Researcher: The target is a phosphoglycerate mutase from the Terrabacteria group, and the binder is a helical minibinder of 78 residues.

Target sequence: MARLLLIRHGQSRWNLEGRIQGQLDVPLSELGERQAEAVARRLRGTPLGAVYVSPLQRALATADAIAKPHALPLRIVPELTEIDHGDWQGRTVPEIAAVDHDRLAMWTRLPGRVRMPNGERLFDVRRRSLAAVAALASRHAGQTVAVVSHEVVIKVVVAEALGLDYDHLSRLTIDNTALNIIDYAGEQPHLVTLNDTGHLSGLSVTT

Starting binder: MNKERLEKLEKRVEKLEKKYKASGKDDEDIEQLFKLLKYQGKRIEKALKKGGDKFEDQIKNDIDFVERLYKRLKKALK

Here is the predicted structure of the unmutated complex.
């Protein structure tokens, strides 16, 4: 049985601005850096066999904070990068609503039925992320590993563990630096923890 | 120009990778940096193909990051 700690990166500068990032390589905000330090402090006493991370800067900075007290290298997993939001990348939600209203509404209500304009579907994210997660679970039997990734990737991995239809992904909340724990024993994953932000107590959580 | 700058950086990374492989060294930190640089190069190439002046500043910042990674890698290989 391998235990995977799925951690969303800290707040990015574009999370703060309400701007869609996808695979654009936006760094952490100042609050995001403090969030990364908080989750690192949370995990300091947890024995980790490895730290895996998306190659995007916001994830790298979060993973670096986690790995440093453990003296572990970062292991880059390109398959854990965020959904390619295509033409939405770099735009705010109001800007998208003005030019792609119907797709935005469908993304909110029935996300499993939507392809990002010149980007990915959730099925594409599933294919790459589940293959990566299965490989990590097989490699780390008897160990706990940190896996730093993004909101859509983590939601897809959680949904697959629970057998949830992708049209229900909008009902899940995965906050910045949230800890999500899945145990992989054979072919039946077990969701242990969802969206735990206890380490953020005492940080400014408004806005 | 962002495209020309990236092409120059990618050639420099290829030269370093050949040197590293010829060295016979086995260093996981260096290998992860090469993996990261290769991913970033492909991502930025994809962004350049999609075009649009809207992303020019972001692409410049992305190439700046790749250049910083290249400098770290070059230093580590000294």
């Amino acid at each position: 049985m391998a235990r995977l700690l799925l951690i969303r990166h800290g707040q990015s500068r574009w999370n703060l601005e309400g701007r869609i990032q996808g695979q654009l390589d936006v760094p952490l905000s100042e609050l995001g850096e403090r969030q990364a330090e908080a989750v690192a402090r949370r995990l300091r006493g947890t024995p980790l066999g490895a730290v895996y991370v998306s190659p995007l800067q916001r994830a790298l900075a979060t993973a670096d904070a986690i790995a440093k007290p453990h003296a572990l290298p970062l292991r880059i997993v390109p398959e854990l990068t965020e959904i390619d939001h295509g033409d939405w990348q770099g735009r705010t939600v109001p800007e998208i609503a003005a030019v792609d209203h119907d797709r935005l509404a469908m993304w909110t209500r029935l996300p499993g039925r939507v392809r990002m304009p010149n980007g990915e579907r959730l099925f594409d994210v599933r294919r790459r992320s589940l293959a990566a997660v299965a490989a990590l679970a097989s490699r780390h039997a008897g160990q706990t590993v940190a896996v730093v990734s993004h909101e859509v990737v983590i939601k897809v991995v959680v949904a697959e563990a629970l057998g949830l239809d992708y049209d229900h992904l909008s009902r899940l909340t995965i906050d910045n630096t949230a800890l999500n724990i899945i145990d992989y024993a054979g072919e039946q994953p077990h969701l242990v923890t969802l969206n735990d932000t206890g380490h953020l107590s005492g940080l400014s959580v408004t806005t | 120009m962002n495209k020309e700058r990236l092409e120059k950086l990618e050639k420099r990374v290829e030269k370093l990778e050949k040197k590293y492989k010829a060295s016979g060294k086995d260093d996981e930190d260096i290998e992860q940096l090469f993996k990261l640089l290769k991913y970033q190069g492909k991502r930025i190439e994809k962004a350049l193909k999609k075009g649009g002046d809207k992303f020019e500043d972001q692409i410049k910042n992305d190439i700046d990051f790749v250049e910083r990674l290249y400098k770290r890698l070059k230093k580590a290989l000294k």

What is the site like?

Modeller: It is mostly loops, with a few helical residues, and mixes nonpolar, polar and charged side chains. All the structures and binding outcomes we discuss are computed, not measured.

Researcher: Does the binder substitution Q40->L strengthen its hold on the target?

Modeller: No, predicted binding gets far weaker. Q40, on the binder's second helix, hydrogen bonds to target D25 and the backbone of target P55. Leucine cannot make those bonds, which may be why the variant has no reliable placement on the target.

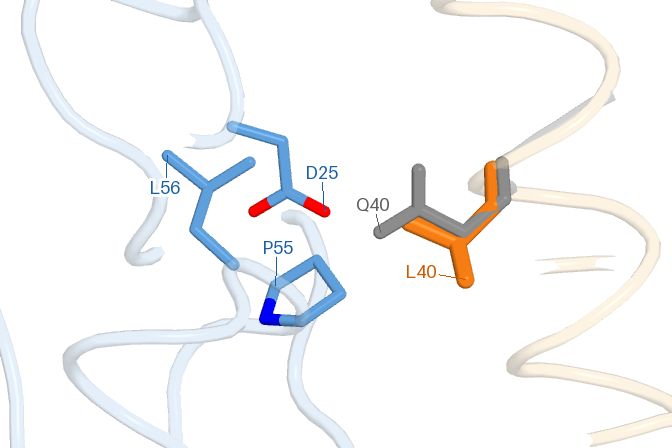
Q40->L laid onto the earlier design's pose, with the old side chain gray, the new one orange, and target D25, P55 and L56 blue. These views use one predicted model apiece and draw its polar contacts as dashes; the text counts only contacts that most of the models share.

Researcher: Would one anticipate weaker binding with E28->I and Q32->T together?

Modeller: Yes, much weaker binding is anticipated. On the second helix, E28 forms a salt bridge with target R75, while Q32 lies against that arginine and hydrogen bonds to the backbone of target I76. Isoleucine has no charge and threonine has less reach, so either could explain why the binding geometry becomes uncertain.

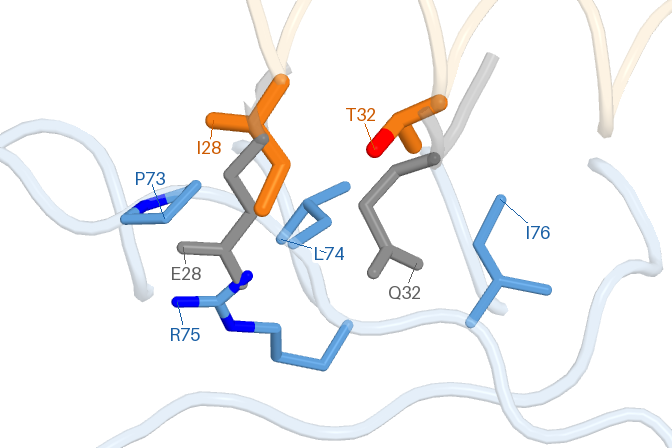
E28->I and Q32->T beside target P73, L74, R75 and I76.

Researcher: What do D29->R and R43->K do to the strength of the complex?

Modeller: They are predicted to strengthen it, and both second-helix substitutions are carried forward. D29 only grazes target P73, whereas the longer arginine rests against it and hydrogen bonds to the backbone of target A71. Lysine at 43 keeps the salt bridge to target D25, though not arginine's packing there. Binder L36 also gains contact with target I76. R29 looks the likelier contributor, but neither change is tested alone.

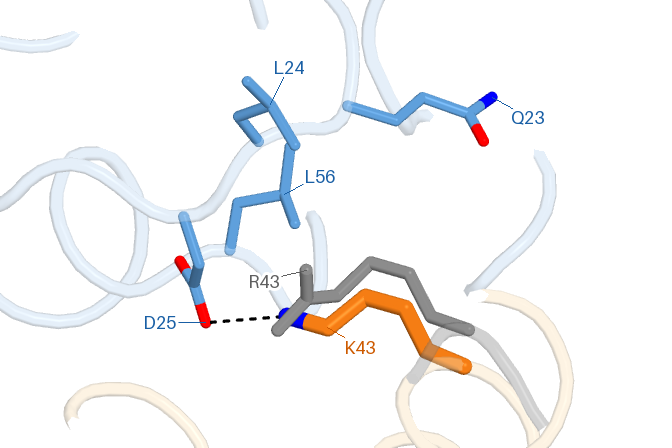
R43->K beside target Q23, L24, D25 and L56.

Researcher: Can you tell me how binding shifts, if at all, when K35->Y and L36->T are added?

Modeller: It shifts sharply downward in the prediction, with no dependable pose. In the middle of the second helix, K35 hydrogen bonds to the backbone of target I76 and lies along I76 and P78. Binder L36 nestles among target P55, L60 and I76. Tyrosine may not reproduce lysine's bond, and the smaller, polar threonine probably suits that nonpolar patch poorly.

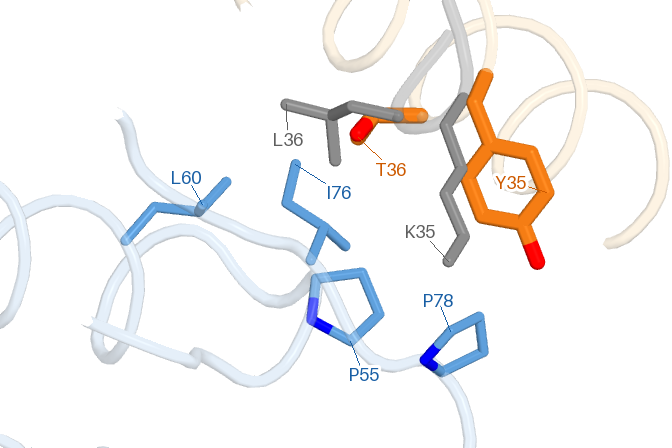
K35->Y and L36->T with target P55, L60, I76 and P78.

Researcher: Does F65->Y make this a better binder?

Modeller: No, a worse one, as modelled. F65, on the third helix, sits against target Q57 and L60, and tyrosine retains only Q57. Binder L36 also loses target I76, and binder Q58 loses a hydrogen bond to the backbone of target D25. Accommodating the added hydroxyl may nudge the binder out of position.

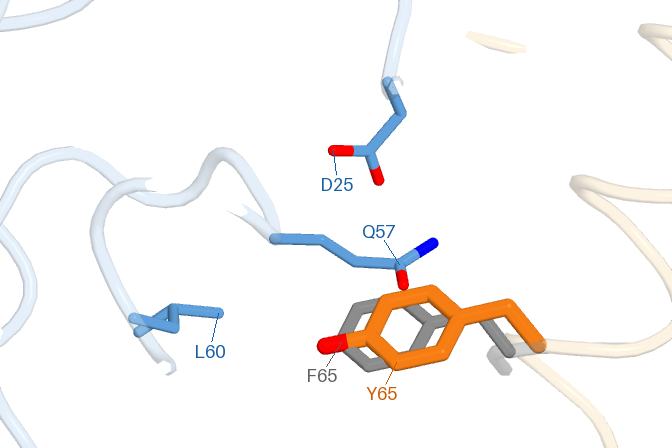
F65->Y near target D25, Q57 and L60.

Researcher: Does Y39->Q tighten the binder's grip?

Modeller: No, the computed grip is far weaker, and the binder's placement is uncertain. Y39, on the second helix, covers target P55, P78 and T81. Aromatic rings pack well against prolines, and a flexible, polar glutamine probably cannot replace that broad surface.

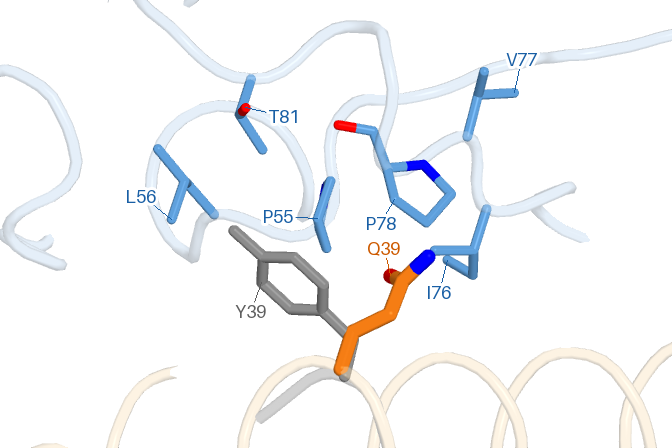
Y39->Q laid onto the earlier design's pose, with target P55, L56, I76, V77, P78 and T81.

Researcher: Would you expect Q40->R with F55->L to bind less well than the best design so far?

Modeller: Yes, weaker binding is expected. R40 keeps the bond to the backbone of target P55 and forms a salt bridge with target D25, but binder K43 gives up its own bridge to D25 and bonds to target Q23. On the third helix, leucine loses the contact F55 makes with target L24. The new bridge may merely replace the old while packing is lost, though the effects cannot be separated.

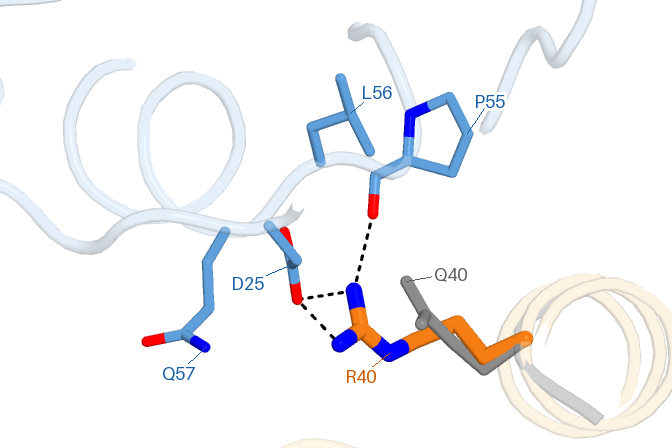
Q40->R with target D25, P55, L56 and Q57.

Researcher: What do K43->E and Q58->G do to the complex?

Modeller: They greatly weaken it in the prediction, leaving no trustworthy pose. Glutamate replaces K43's attraction to target D25 with a like charge. Glycine removes the side chain that bonds to the D25 backbone and may also loosen the binder's third helix. Either could be costly.

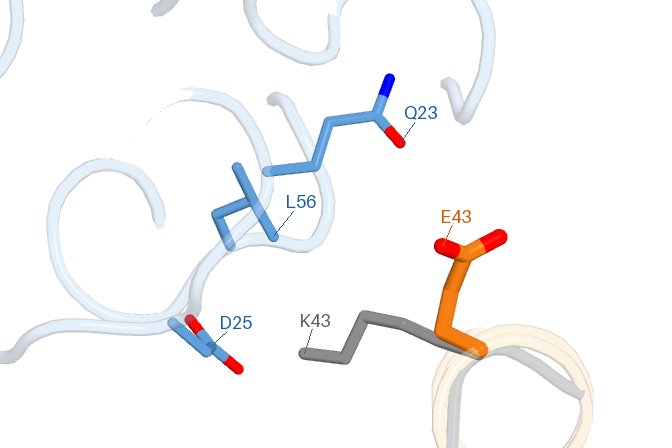
K43->E laid onto the earlier design's pose, near target Q23, D25 and L56.

Researcher: How does binding shift, if at all, with Y39->F and D62->S?

Modeller: Modelled binding shifts far downward. Phenylalanine still meets target P55 and P78 but, lacking the hydroxyl, no longer reaches T81. On the third helix, serine removes a negative charge close to target D25 and only brushes D25 and Q57. Binder K43 and Q58 both lose their bonds to D25, although Q58 gains contact with target W14. Those losses plausibly outweigh any relief of repulsion, but neither substitution can be singled out.

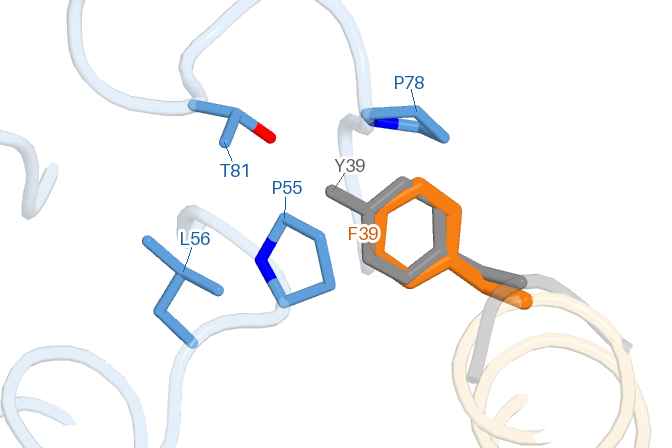
Y39->F with target P55, L56, P78 and T81.

Researcher: Do K50->A and Q58->T make a better binder?

Modeller: No, a far worse one is predicted. Position 50, on the second helix, has no lasting target contact before or after. Threonine at 58 loses the bond to the backbone of target D25 and puts nothing in its place. Binder L36 loses target I76, while binder K46 gains a salt bridge to target D84. The contacts point toward position 58, though this round does not isolate it.

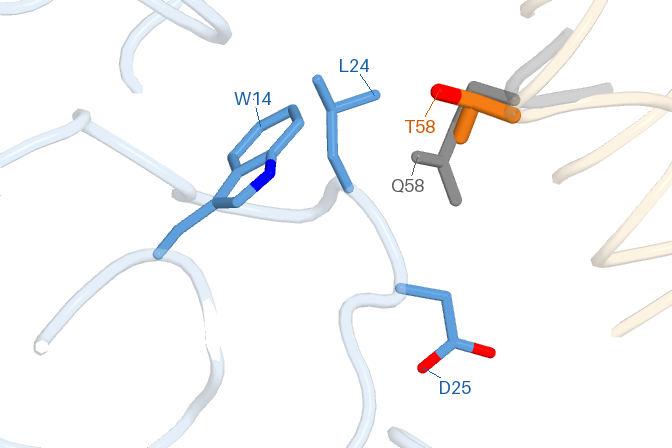
Q58->T near target W14, L24 and D25.

Researcher: Does Q58->L strengthen the hold on the target?

Modeller: No, predicted binding stays roughly where it was, so Q58 is retained. Leucine trades the backbone hydrogen bond for packing against target W14, L24 and G90. Binder Y39 gains a hydrogen bond to target T81, K43 one to the backbone of target Q23, and K50 a salt bridge to target D84, while R29 loses its bond to target A71. Gains and losses appear to cancel.

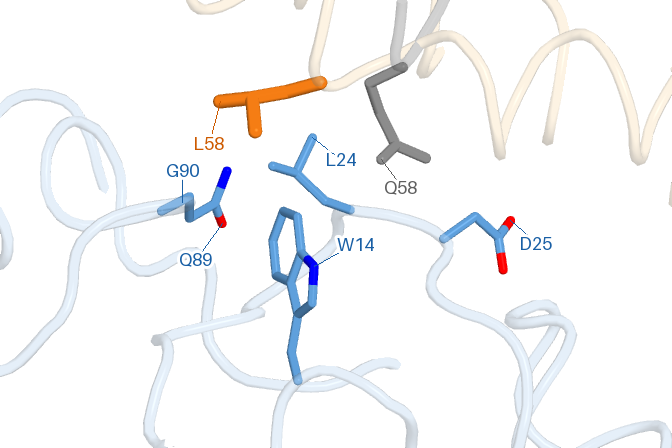
Q58->L with target W14, L24, D25, Q89 and G90.

Researcher: Would one anticipate D62->R binding less well than the best design so far?

Modeller: Yes, weaker binding is anticipated. Arginine removes the like charge near target D25, but bonds to the backbone of target Q23 instead of pairing with D25. Binder K43 switches from D25 to Q23, and binder Q40 and Q58 lose their bonds to the target backbone. Both replacements of D62 thus come with a disturbed polar network, suggesting that an apparent repulsion should be judged together with its neighbours.

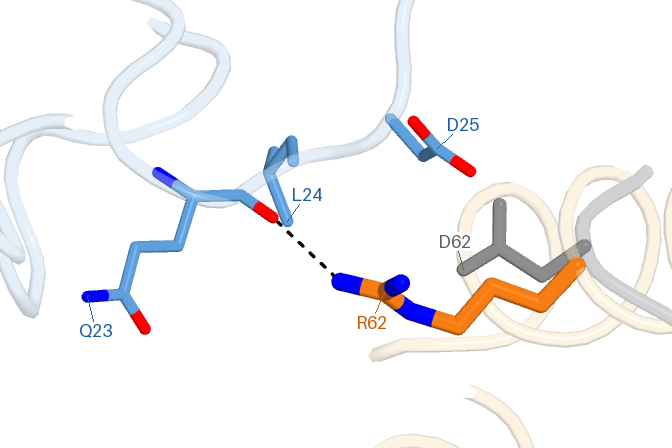
D62->R near target Q23, L24 and D25.

Researcher: What do Q32->L and Q58->A do to the strength of the complex?

Modeller: They weaken the computed complex greatly, and its arrangement becomes unclear. Neither new side chain can make the glutamines' hydrogen bonds, from Q32 to the backbone of target I76 and from Q58 to that of target D25. Alanine is also probably too small to compensate through packing, as leucine seems to at 58. How the loss divides between them is unknown.

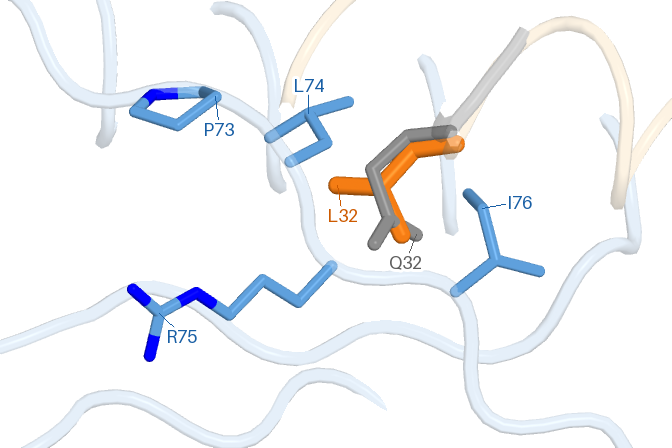
Q32->L laid onto the earlier design's pose, beside target P73, L74, R75 and I76.

Researcher: Can you tell me whether binding shifts with K35->M?

Modeller: It is predicted to shift downward. Methionine is long and flexible like lysine, yet it only skims target I76, losing both the backbone hydrogen bond and the contact with target P78. Lysine's amino group may be what holds the rest of the side chain against that surface.

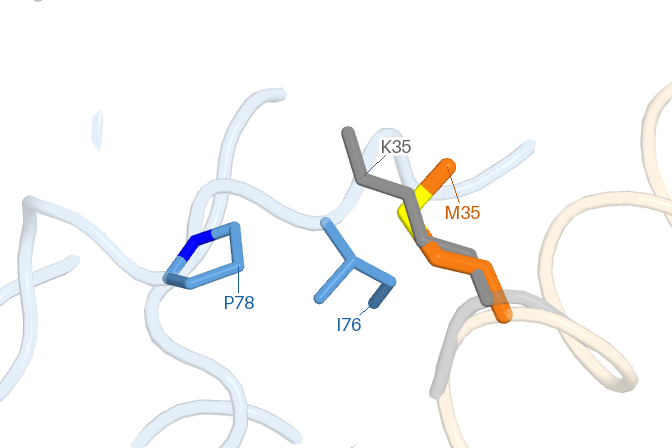
K35->M beside target I76 and P78.

Researcher: Do Q32->F and K35->L improve the binder?

Modeller: No, it is modelled as far worse, with no settled position on the target. Q32 and K35 both hydrogen bond to the backbone of target I76, and neither replacement side chain can. Although I76 is a hydrophobic residue, its backbone seems to call for polar partners.

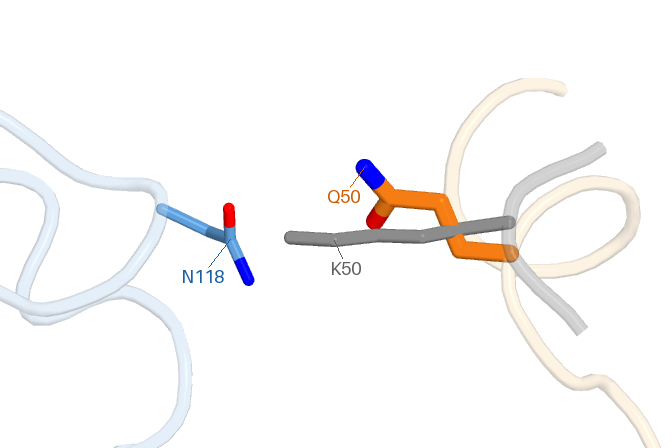
Q32->F and K35->L with target L60, L74, R75, I76 and P78.

Researcher: Does K50->Q strengthen binding?

Modeller: No, computed binding stays about level, and the substitution is not kept. Neither lysine nor glutamine makes a persistent target contact here, which probably explains why removing the charge matters little.

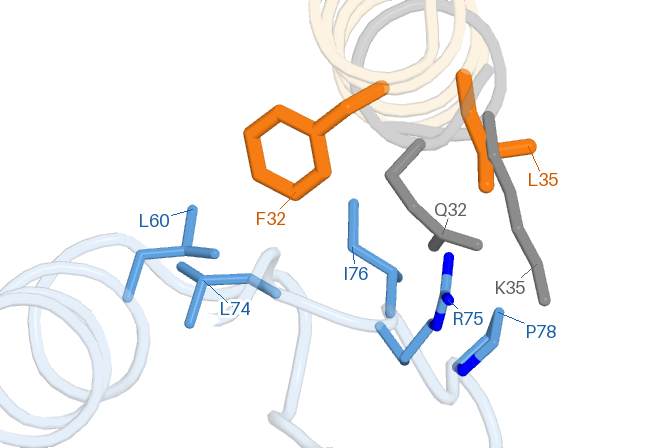
K50->Q shown with target N118.

Researcher: Would you expect A47->L to bind less well than the best design so far?

Modeller: No, better binding is expected, and the substitution is kept. A47, on the second helix, has no consistent contact with the target, while leucine just reaches target L24. Extra nonpolar surface near that leucine may help, but so light a touch does not fully explain the gain.

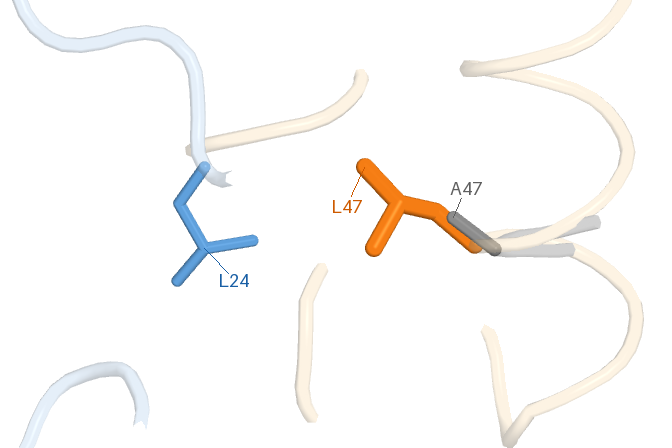
A47->L near target L24.

Researcher: Which design comes out best overall?

Modeller: The one carrying D29->R, R43->K and A47->L. It is predicted to bind far better than the starting design, and its interface is modelled with confidence.

Final binder: MNKERLEKLEKRVEKLEKKYKASGKDDERIEQLFKLLKYQGKKIEKLLKKGGDKFEDQIKNDIDFVERLYKRLKKALK

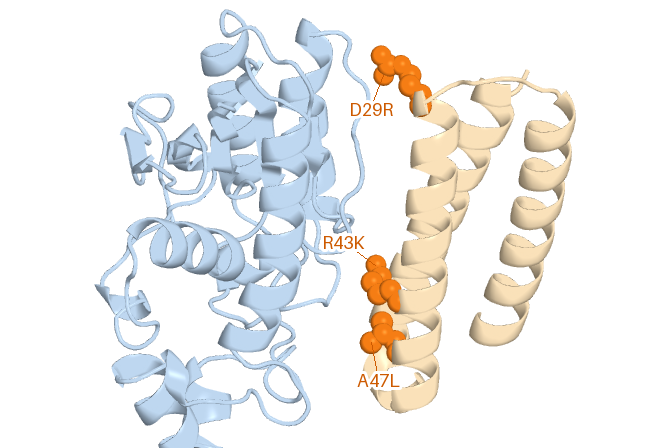
The whole final complex, with the target pale blue, the binder pale orange, and the side chains that differ from the start as orange spheres.

Researcher: What does this target want from a binder?

Modeller: The predictions favor a second helix with a nonpolar centre and polar anchors around it. At the centre, binder L36 supplies an aliphatic side chain for target P55, L60 and I76, and Y39 an aromatic one for target P55, P78 and T81. Long hydrogen-bond donors at binder R29, Q32, K35 and Q40 reach the target backbone. Charges are matched on either side, with an acid at binder 28 for target R75 and a base at 43 for target D25. Leucine is favored over alanine at 47.

On the third helix, they favor phenylalanine over tyrosine at 65, against target Q57 and L60. Position 58 accepts either a hydrogen-bonding glutamine or a leucine that packs, whereas smaller residues there appear only in pairs that fare badly.

They disfavor nonpolar replacements at binder 35 and 40, and loss of the ring at 39. Paired substitutions also suggest caution in replacing E28, Q32, L36 or F55, or in reversing the charge at 43. Even binder D62 is best left alone on this evidence, since removing its like charge near target D25 comes with the loss of neighbouring bonds and weaker predicted binding.